# Mutating a minibinder against a STAS domain protein

The starting design is a 64-residue minibinder that rests its second and third helices, and the loop between them, against a mostly helical patch of a STAS domain protein from Acaryochloris.

Target sequence: MQQLPSFCIVHPPQHLTSTTQDVFYQHIYELVQSRVEVILINLETVTRLDSGGLGILFGAFRISHRQGKRLMLYSPQSHVVQNLHKTGLTQIVGTYATLADCIKDAIPYSHRWVQDLSIQLPEF

Starting design: MTDEELERELDRLLREIGEAMQAGDEAKARAGIDAVLKMIVDDDSTEIAMKHFNKLQEVRDANS

Co-folded model of the target and the binder:
Amino acid sequence: MQQLPSFCIVHPPQHLTSTTQDVFYQHIYELVQSRVEVILINLETVTRLDSGGLGILFGAFRISHRQGKRLMLYSPQSHVVQNLHKTGLTQIVGTYATLADCIKDAIPYSHRWVQDLSIQLPEF
Amino acid sequence: MTDEELERELDRLLREIGEAMQAGDEAKARAGIDAVLKMIVDDDSTEIAMKHFNKLQEVRDANS
């Protein structure tokens, strides 16, 4: 029996703010209902993360966690890391300097990969 | 735990976090933040969870 990869990469817009919320949550809800096991959020290109965007990341983690899915963040810029630490999100959400580190940690929890799906969320 | 009981406990923890931050007690403030986040991650009500996440950030901003 062959098994498929089970992770998805989500690419937020450059400005992750409350205006992104509905679209972001819609995609997260779809992923947690799929066979995707690990959701990876690419923060590399996110240059602005305000209180609304922090709420989006918390909400996405909450949605994923309640469905038994793992949600992880990777490649945040230094000021974004500082915001994540100050909110306490890094105490509950795995946050990694690189995609490679993120995947390395994810592998112990799954040897199956469903699909490498990249989702680019629109800028508002 | 009822939604009313949950919100009352969360509001209590938020007050304790603010007091700890004003006193410079970083360890107590961080423990309180962790407790609030864990409670609202597990709660069934998205409305309550997001409401109190926002309140937590307001407490932290006011005392930073």
């Amino acid at each position: 029996m062959q098994q498929l990869p089970s992770f998805c990469i989500v690419h937020p817009p450059q400005h992750l703010t409350s205006t992104t919320q509905d679209v972001f949550y819609q995609h997260i809800y779809e992923l947690v209902q799929s066979r995707v096991e690990v959701i990876l959020i690419n923060l590399e290109t996110v240059t602005r993360l305000d209180s609304g965007g922090l709420g989006i990341l918390f909400g996405a983690f909450r949605i994923s966690h309640r469905q038994g899915k793992r949600l992880m963040l990777y490649s945040p810029q230094s000021h974004v890391v500082q915001n994540l630490h100050k909110t306490g999100l890094t105490q509950i959400v795995g946050t990694y300097a690189t995609l490679a580190d993120c995947i390395k940690d994810a592998i112990p929890y799954s040897h199956r990969w469903v699909q490498d799906l990249s989702i680019q969320l629109p800028e508002f | 735990m009822t939604d009313e009981e949950l919100e009352r406990e969360l509001d209590r923890l938020l007050r304790e976090i603010g007091e700890a931050m004003q006193a410079g007690d970083e360890a107590k403030a961080r423990a309180g933040i962790d407790a609030v986040l864990k409670m609202i991650v597990d709660d069934d009500s998205t409305e309550i969870a997001m409401k109190h996440f926002n309140k937590l950030q307001e407490v932290r901003d006011a005392n930073s």

Binder helix 2 runs from the target's Gln91 and Ile92 past Phe58 and Phe61 to His65. The loop meets target Arg62 and Arg66, and helix 3 returns across target Gly55 and Phe58 to Lys86 and Thr87. All structures and outcomes here are computed predictions, untested by experiment. Each mutation is made in the binder and compared with the running best, initially the starting design.

## Design 1

Does p.Ala49Phe strengthen the binder's hold on the target?

Result: No, predicted binding is far weaker. Ala49 in helix 3 lies against target Arg62, and with phenylalanine no reliable binding pose emerges. There is probably too little room for a ring.

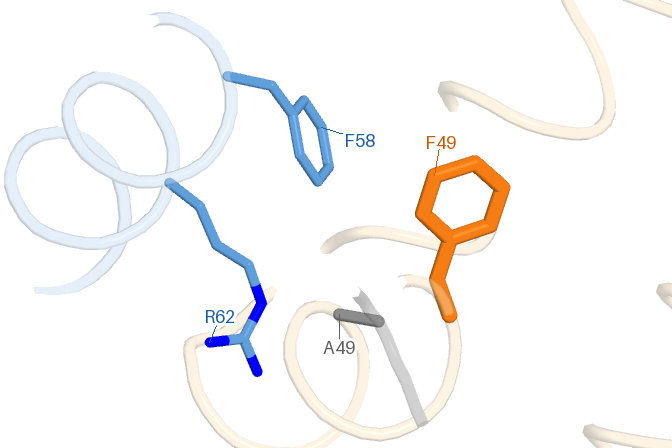
p.Ala49Phe is overlaid on the earlier pose, with the old side chain gray, the new one orange and target Phe58 and Arg62 blue. Each close-up shows one of several predicted models, with close polar atoms joined by dashes; only those that persist from model to model count as bonds in the text.

## Design 2

Does p.Leu37His make the binder–target association less stable?

Result: Yes, the modelled association is much less stable. Leu37 in helix 2 nestles against target Gly88 and Ile92, whereas the histidine variant cannot be placed with confidence. A polar ring likely suits this nonpolar spot poorly.

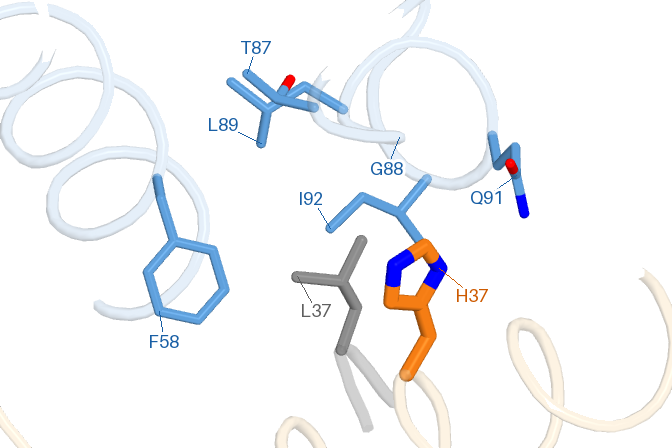
p.Leu37His is overlaid on the earlier pose near target Phe58, Gly88 and Ile92.

## Design 3

In brief, what is the expected effect of p.Ile40Gln on binding?

Result: It is expected to diminish binding greatly. Ile40 in helix 2 touches target Phe58 and makes a backbone hydrogen bond to target Arg62. Glutamine leaves the pose uncertain, perhaps because it trades a hydrophobic contact for an amide that is costly to bury.

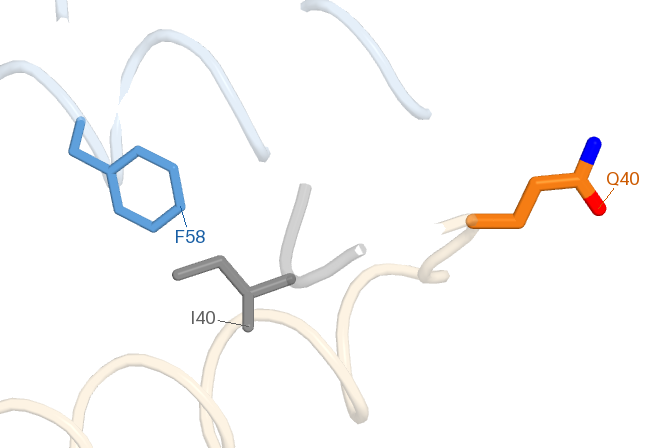
p.Ile40Gln is overlaid on the earlier pose beside target Phe58.

## Design 4

Does p.Met50Arg tighten the binder's grip?

Result: No, computed binding weakens sharply. Met50 in helix 3 covers target Gly55 and Phe58, and the arginine variant has no dependable pose. This nonpolar surface probably accommodates a charge badly.

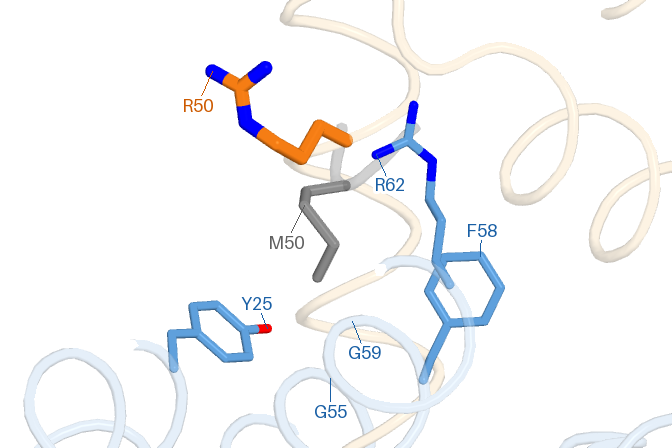
p.Met50Arg is overlaid on the earlier pose near target Gly55, Phe58 and Arg62.

## Design 5

Does p.Thr46Asp destabilize the complex?

Result: No, predicted stability is about the same, and the starting design remains the running best. In helix 3, threonine's hydrogen bond to target Arg62 becomes a salt bridge. The cost of stripping water from the charges may offset their attraction.

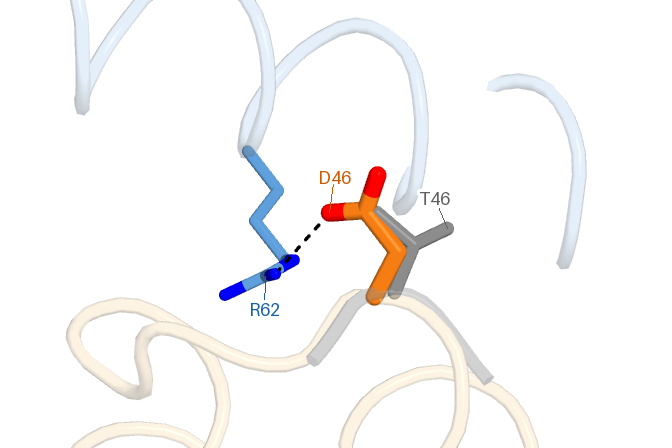
p.Thr46Asp is shown with target Arg62.

## Design 6

How is p.Asp43Ala expected to affect binding?

Result: It is expected to enhance binding greatly, and this design becomes the running best. Both residues make backbone hydrogen bonds from the loop to target Arg62 and Arg66, so the contacts do not explain the gain.

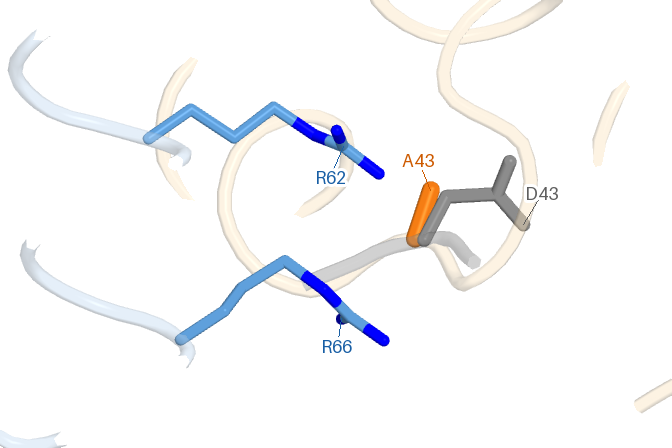
p.Asp43Ala is shown with target Arg62 and Arg66.

## Design 7

Does p.Lys38Trp strengthen the hold on the target?

Result: Yes, predicted binding is stronger, and the mutation joins p.Asp43Ala in the running best. Lys38 in helix 2 only grazes target Ile92, while tryptophan lies against target Phe61, His65 and Ile92. Covering this largely nonpolar patch seems to outweigh the loss of binder Asp42's hydrogen bond to target His65.

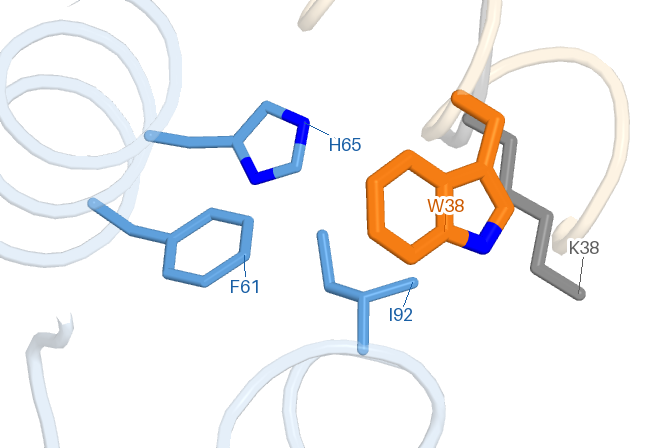
p.Lys38Trp is shown with target Phe61, His65 and Ile92.

## Design 8

Does p.Asp34Lys make the association less stable?

Result: No, the modelled association becomes more stable, and the mutation is carried forward too. Asp34 in helix 2 hydrogen-bonds to target Gln91, whereas lysine leans against it. Binder Arg30 also loses a hydrogen bond to that glutamine, though a backbone one is present afterwards. Lysine's long hydrocarbon stem may suit this spot, but the contacts leave the cause unclear.

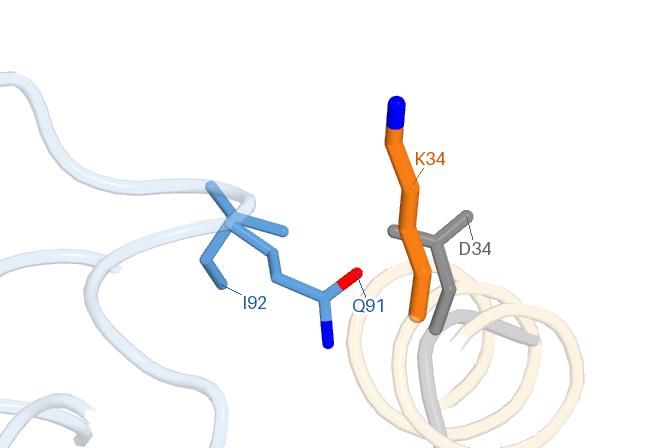
p.Asp34Lys is shown with target Gln91 and Ile92.

## Design 9

In short, what should p.Asp44Lys do to binding?

Result: It is expected to have little effect and is not kept. The loop's salt bridge with target Arg66 gives way to a backbone hydrogen bond with target Arg62. Either the salt bridge contributes little or the new bond may compensate.

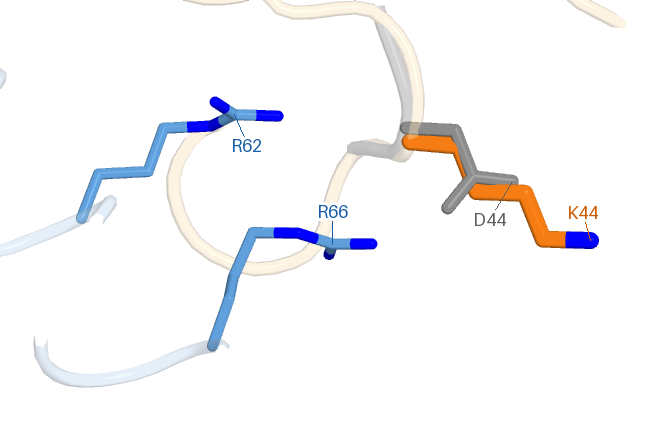
p.Asp44Lys is shown with target Arg62 and Arg66.

## Design 10

Does p.Val41Trp help the binder hold on?

Result: No, predicted binding is far weaker. Val41 in helix 2 sits among target Phe58, Phe61, Arg62 and His65. Tryptophan yields no convincing pose, probably because it overfills an enclosed space.

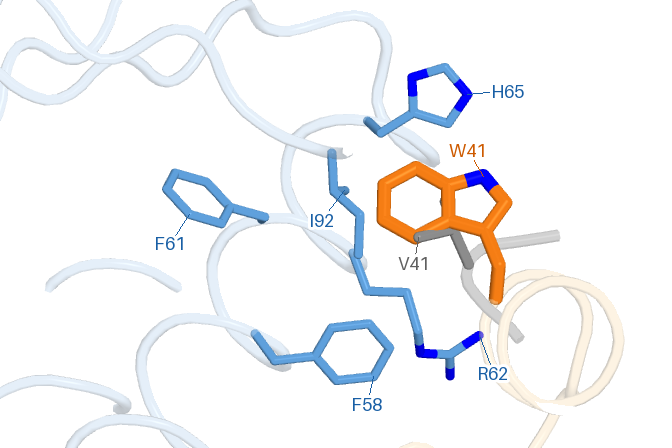
p.Val41Trp is shown with target Phe58, Phe61, Arg62 and His65.

## Design 11

Does p.Leu37Ala loosen the association?

Result: Yes, the computed association is much less stable. In the running best, Leu37 reaches target Phe58, Gly88 and Ile92, but alanine touches only Ile92. Together with p.Leu37His, this suggests that the position needs both bulk and hydrophobicity.

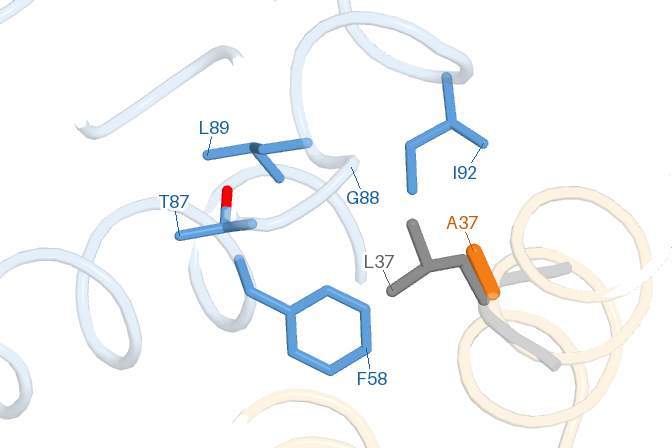
p.Leu37Ala is shown with target Phe58, Gly88 and Ile92.

## Design 12

What effect on binding is expected from p.Arg30Gln?

Result: Essentially none is expected, so the running best stands. Arg30 in helix 2 has a backbone hydrogen bond to target Gln91, and glutamine also hydrogen-bonds to that residue. One polar link appears to serve as well as the other.

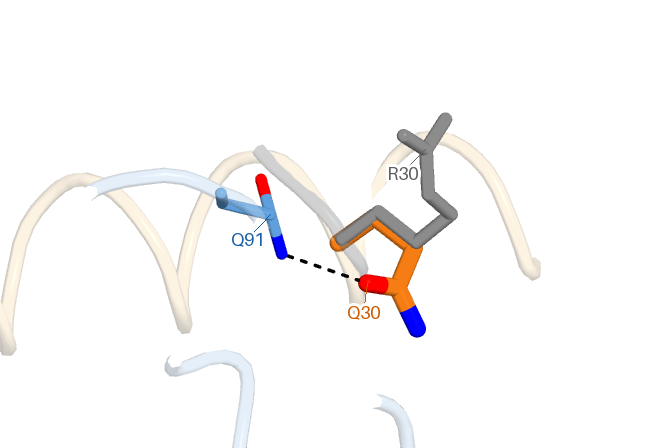
p.Arg30Gln is shown with target Gln91.

## Design 13

Does p.Met50Phe strengthen binding?

Result: No, predicted binding stays roughly where it was, and Met50 is retained. The ring keeps the contact with target Phe58 and exchanges target Gly55 for Tyr25 and Gly59. Binder Ala49 gains contact with target Phe58 as binder Leu37 loses it. Unlike arginine, another large hydrophobic residue seems acceptable here.

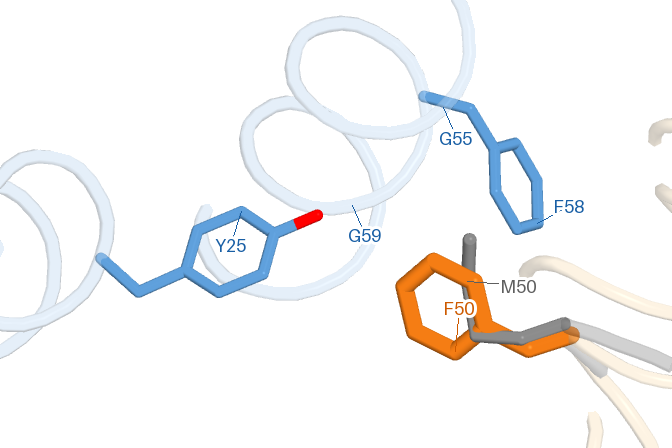
p.Met50Phe is shown with target Tyr25, Gly55, Phe58 and Gly59.

## Design 14

Does p.Arg30Lys make the complex less stable?

Result: No, modelled stability is about the same, and Arg30 stays. Lysine preserves the backbone hydrogen bond to target Gln91 and also rests against that residue. As with glutamine, the choice of long polar side chain appears to matter little.

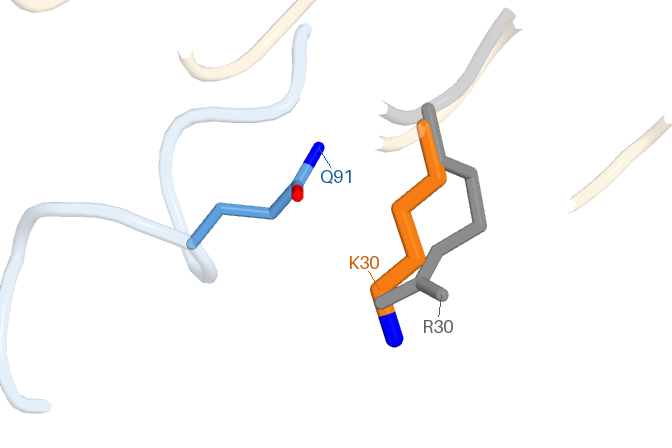
p.Arg30Lys is shown with target Gln91.

## Design 15

Briefly, how should p.Glu47Arg affect binding?

Result: It is expected to make little difference and is not adopted. Neither residue at this helix 3 position touches the target consistently, which may explain the tolerance. Binder Arg30 gains a hydrogen bond to target His85 without evident benefit.

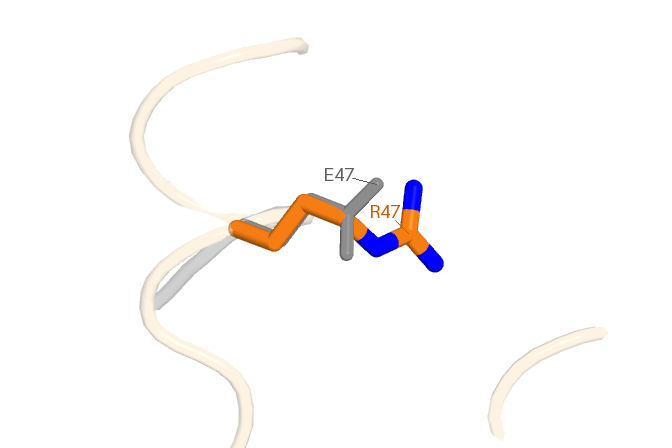
p.Glu47Arg is shown with no target residue near enough to draw.

## Design 16

Does p.Met50Asp give the binder a firmer hold?

Result: No, predicted binding is far weaker. Methionine's packing against target Gly55 and Phe58 disappears, and aspartate finds no lasting contact. With arginine also disfavored and phenylalanine tolerated, the position appears to need a sizeable nonpolar group.

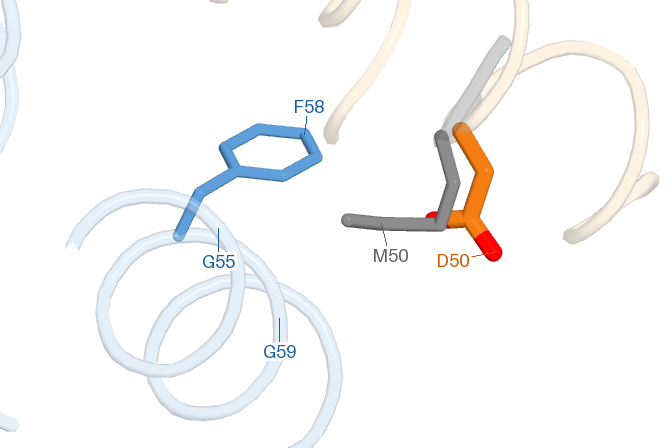
p.Met50Asp is shown with target Gly55, Phe58 and Gly59.

## Design 17

Does p.Val36Phe destabilize the association?

Result: No, computed stability hardly changes, and the running best stands. Neither residue at this helix 2 position makes a persistent target contact. Binder Met50 picks up target Gly59 while binder Leu37 loses target Phe58, shifts that seem minor or offsetting.

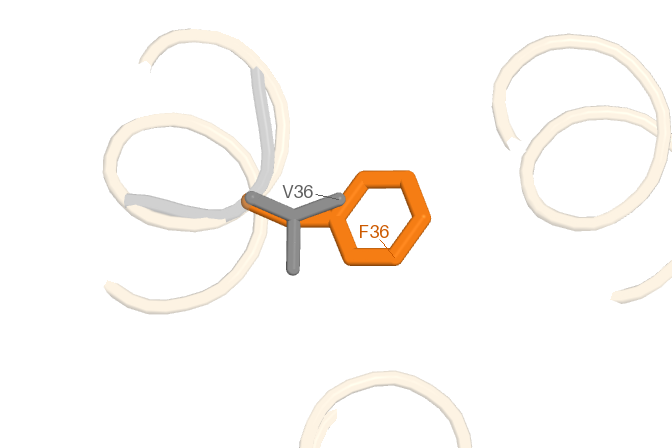
p.Val36Phe is shown with no target residue near enough to draw.

## What this target wants from a binder

The best design overall is design 8, which carries p.Asp43Ala, p.Lys38Trp and p.Asp34Lys and is predicted to bind far better than the start.

Final design: MTDEELERELDRLLREIGEAMQAGDEAKARAGIKAVLWMIVDADSTEIAMKHFNKLQEVRDANS

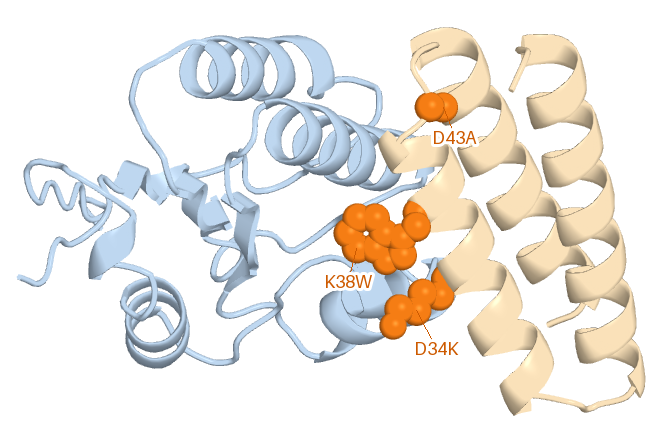
The final complex has the target pale blue, the binder pale orange and the side chains that differ from the start as orange spheres.

The predictions favor a hydrophobic binder face over the target's Gly55, Phe58, Phe61 and Ile92. On the binder, that means leucine at 37, isoleucine at 40, methionine or phenylalanine at 50, and tryptophan rather than lysine at 38, with compact residues at 41 and 49. Binder Phe53, Gln57 and Arg60 also line the interface, but their contributions are untested.

Around this core, the predictions prefer alanine at binder position 43 and lysine at 34 to aspartate. They accept the polar alternatives tried at 30, 44, 46 and 47, and neither adding a salt bridge to target Arg62 nor removing one from target Arg66 changes much. The changes they disfavor in the binder are a polar residue at 37 or 40, a short side chain at 37, either charge at 50, and a large ring at 41 or 49.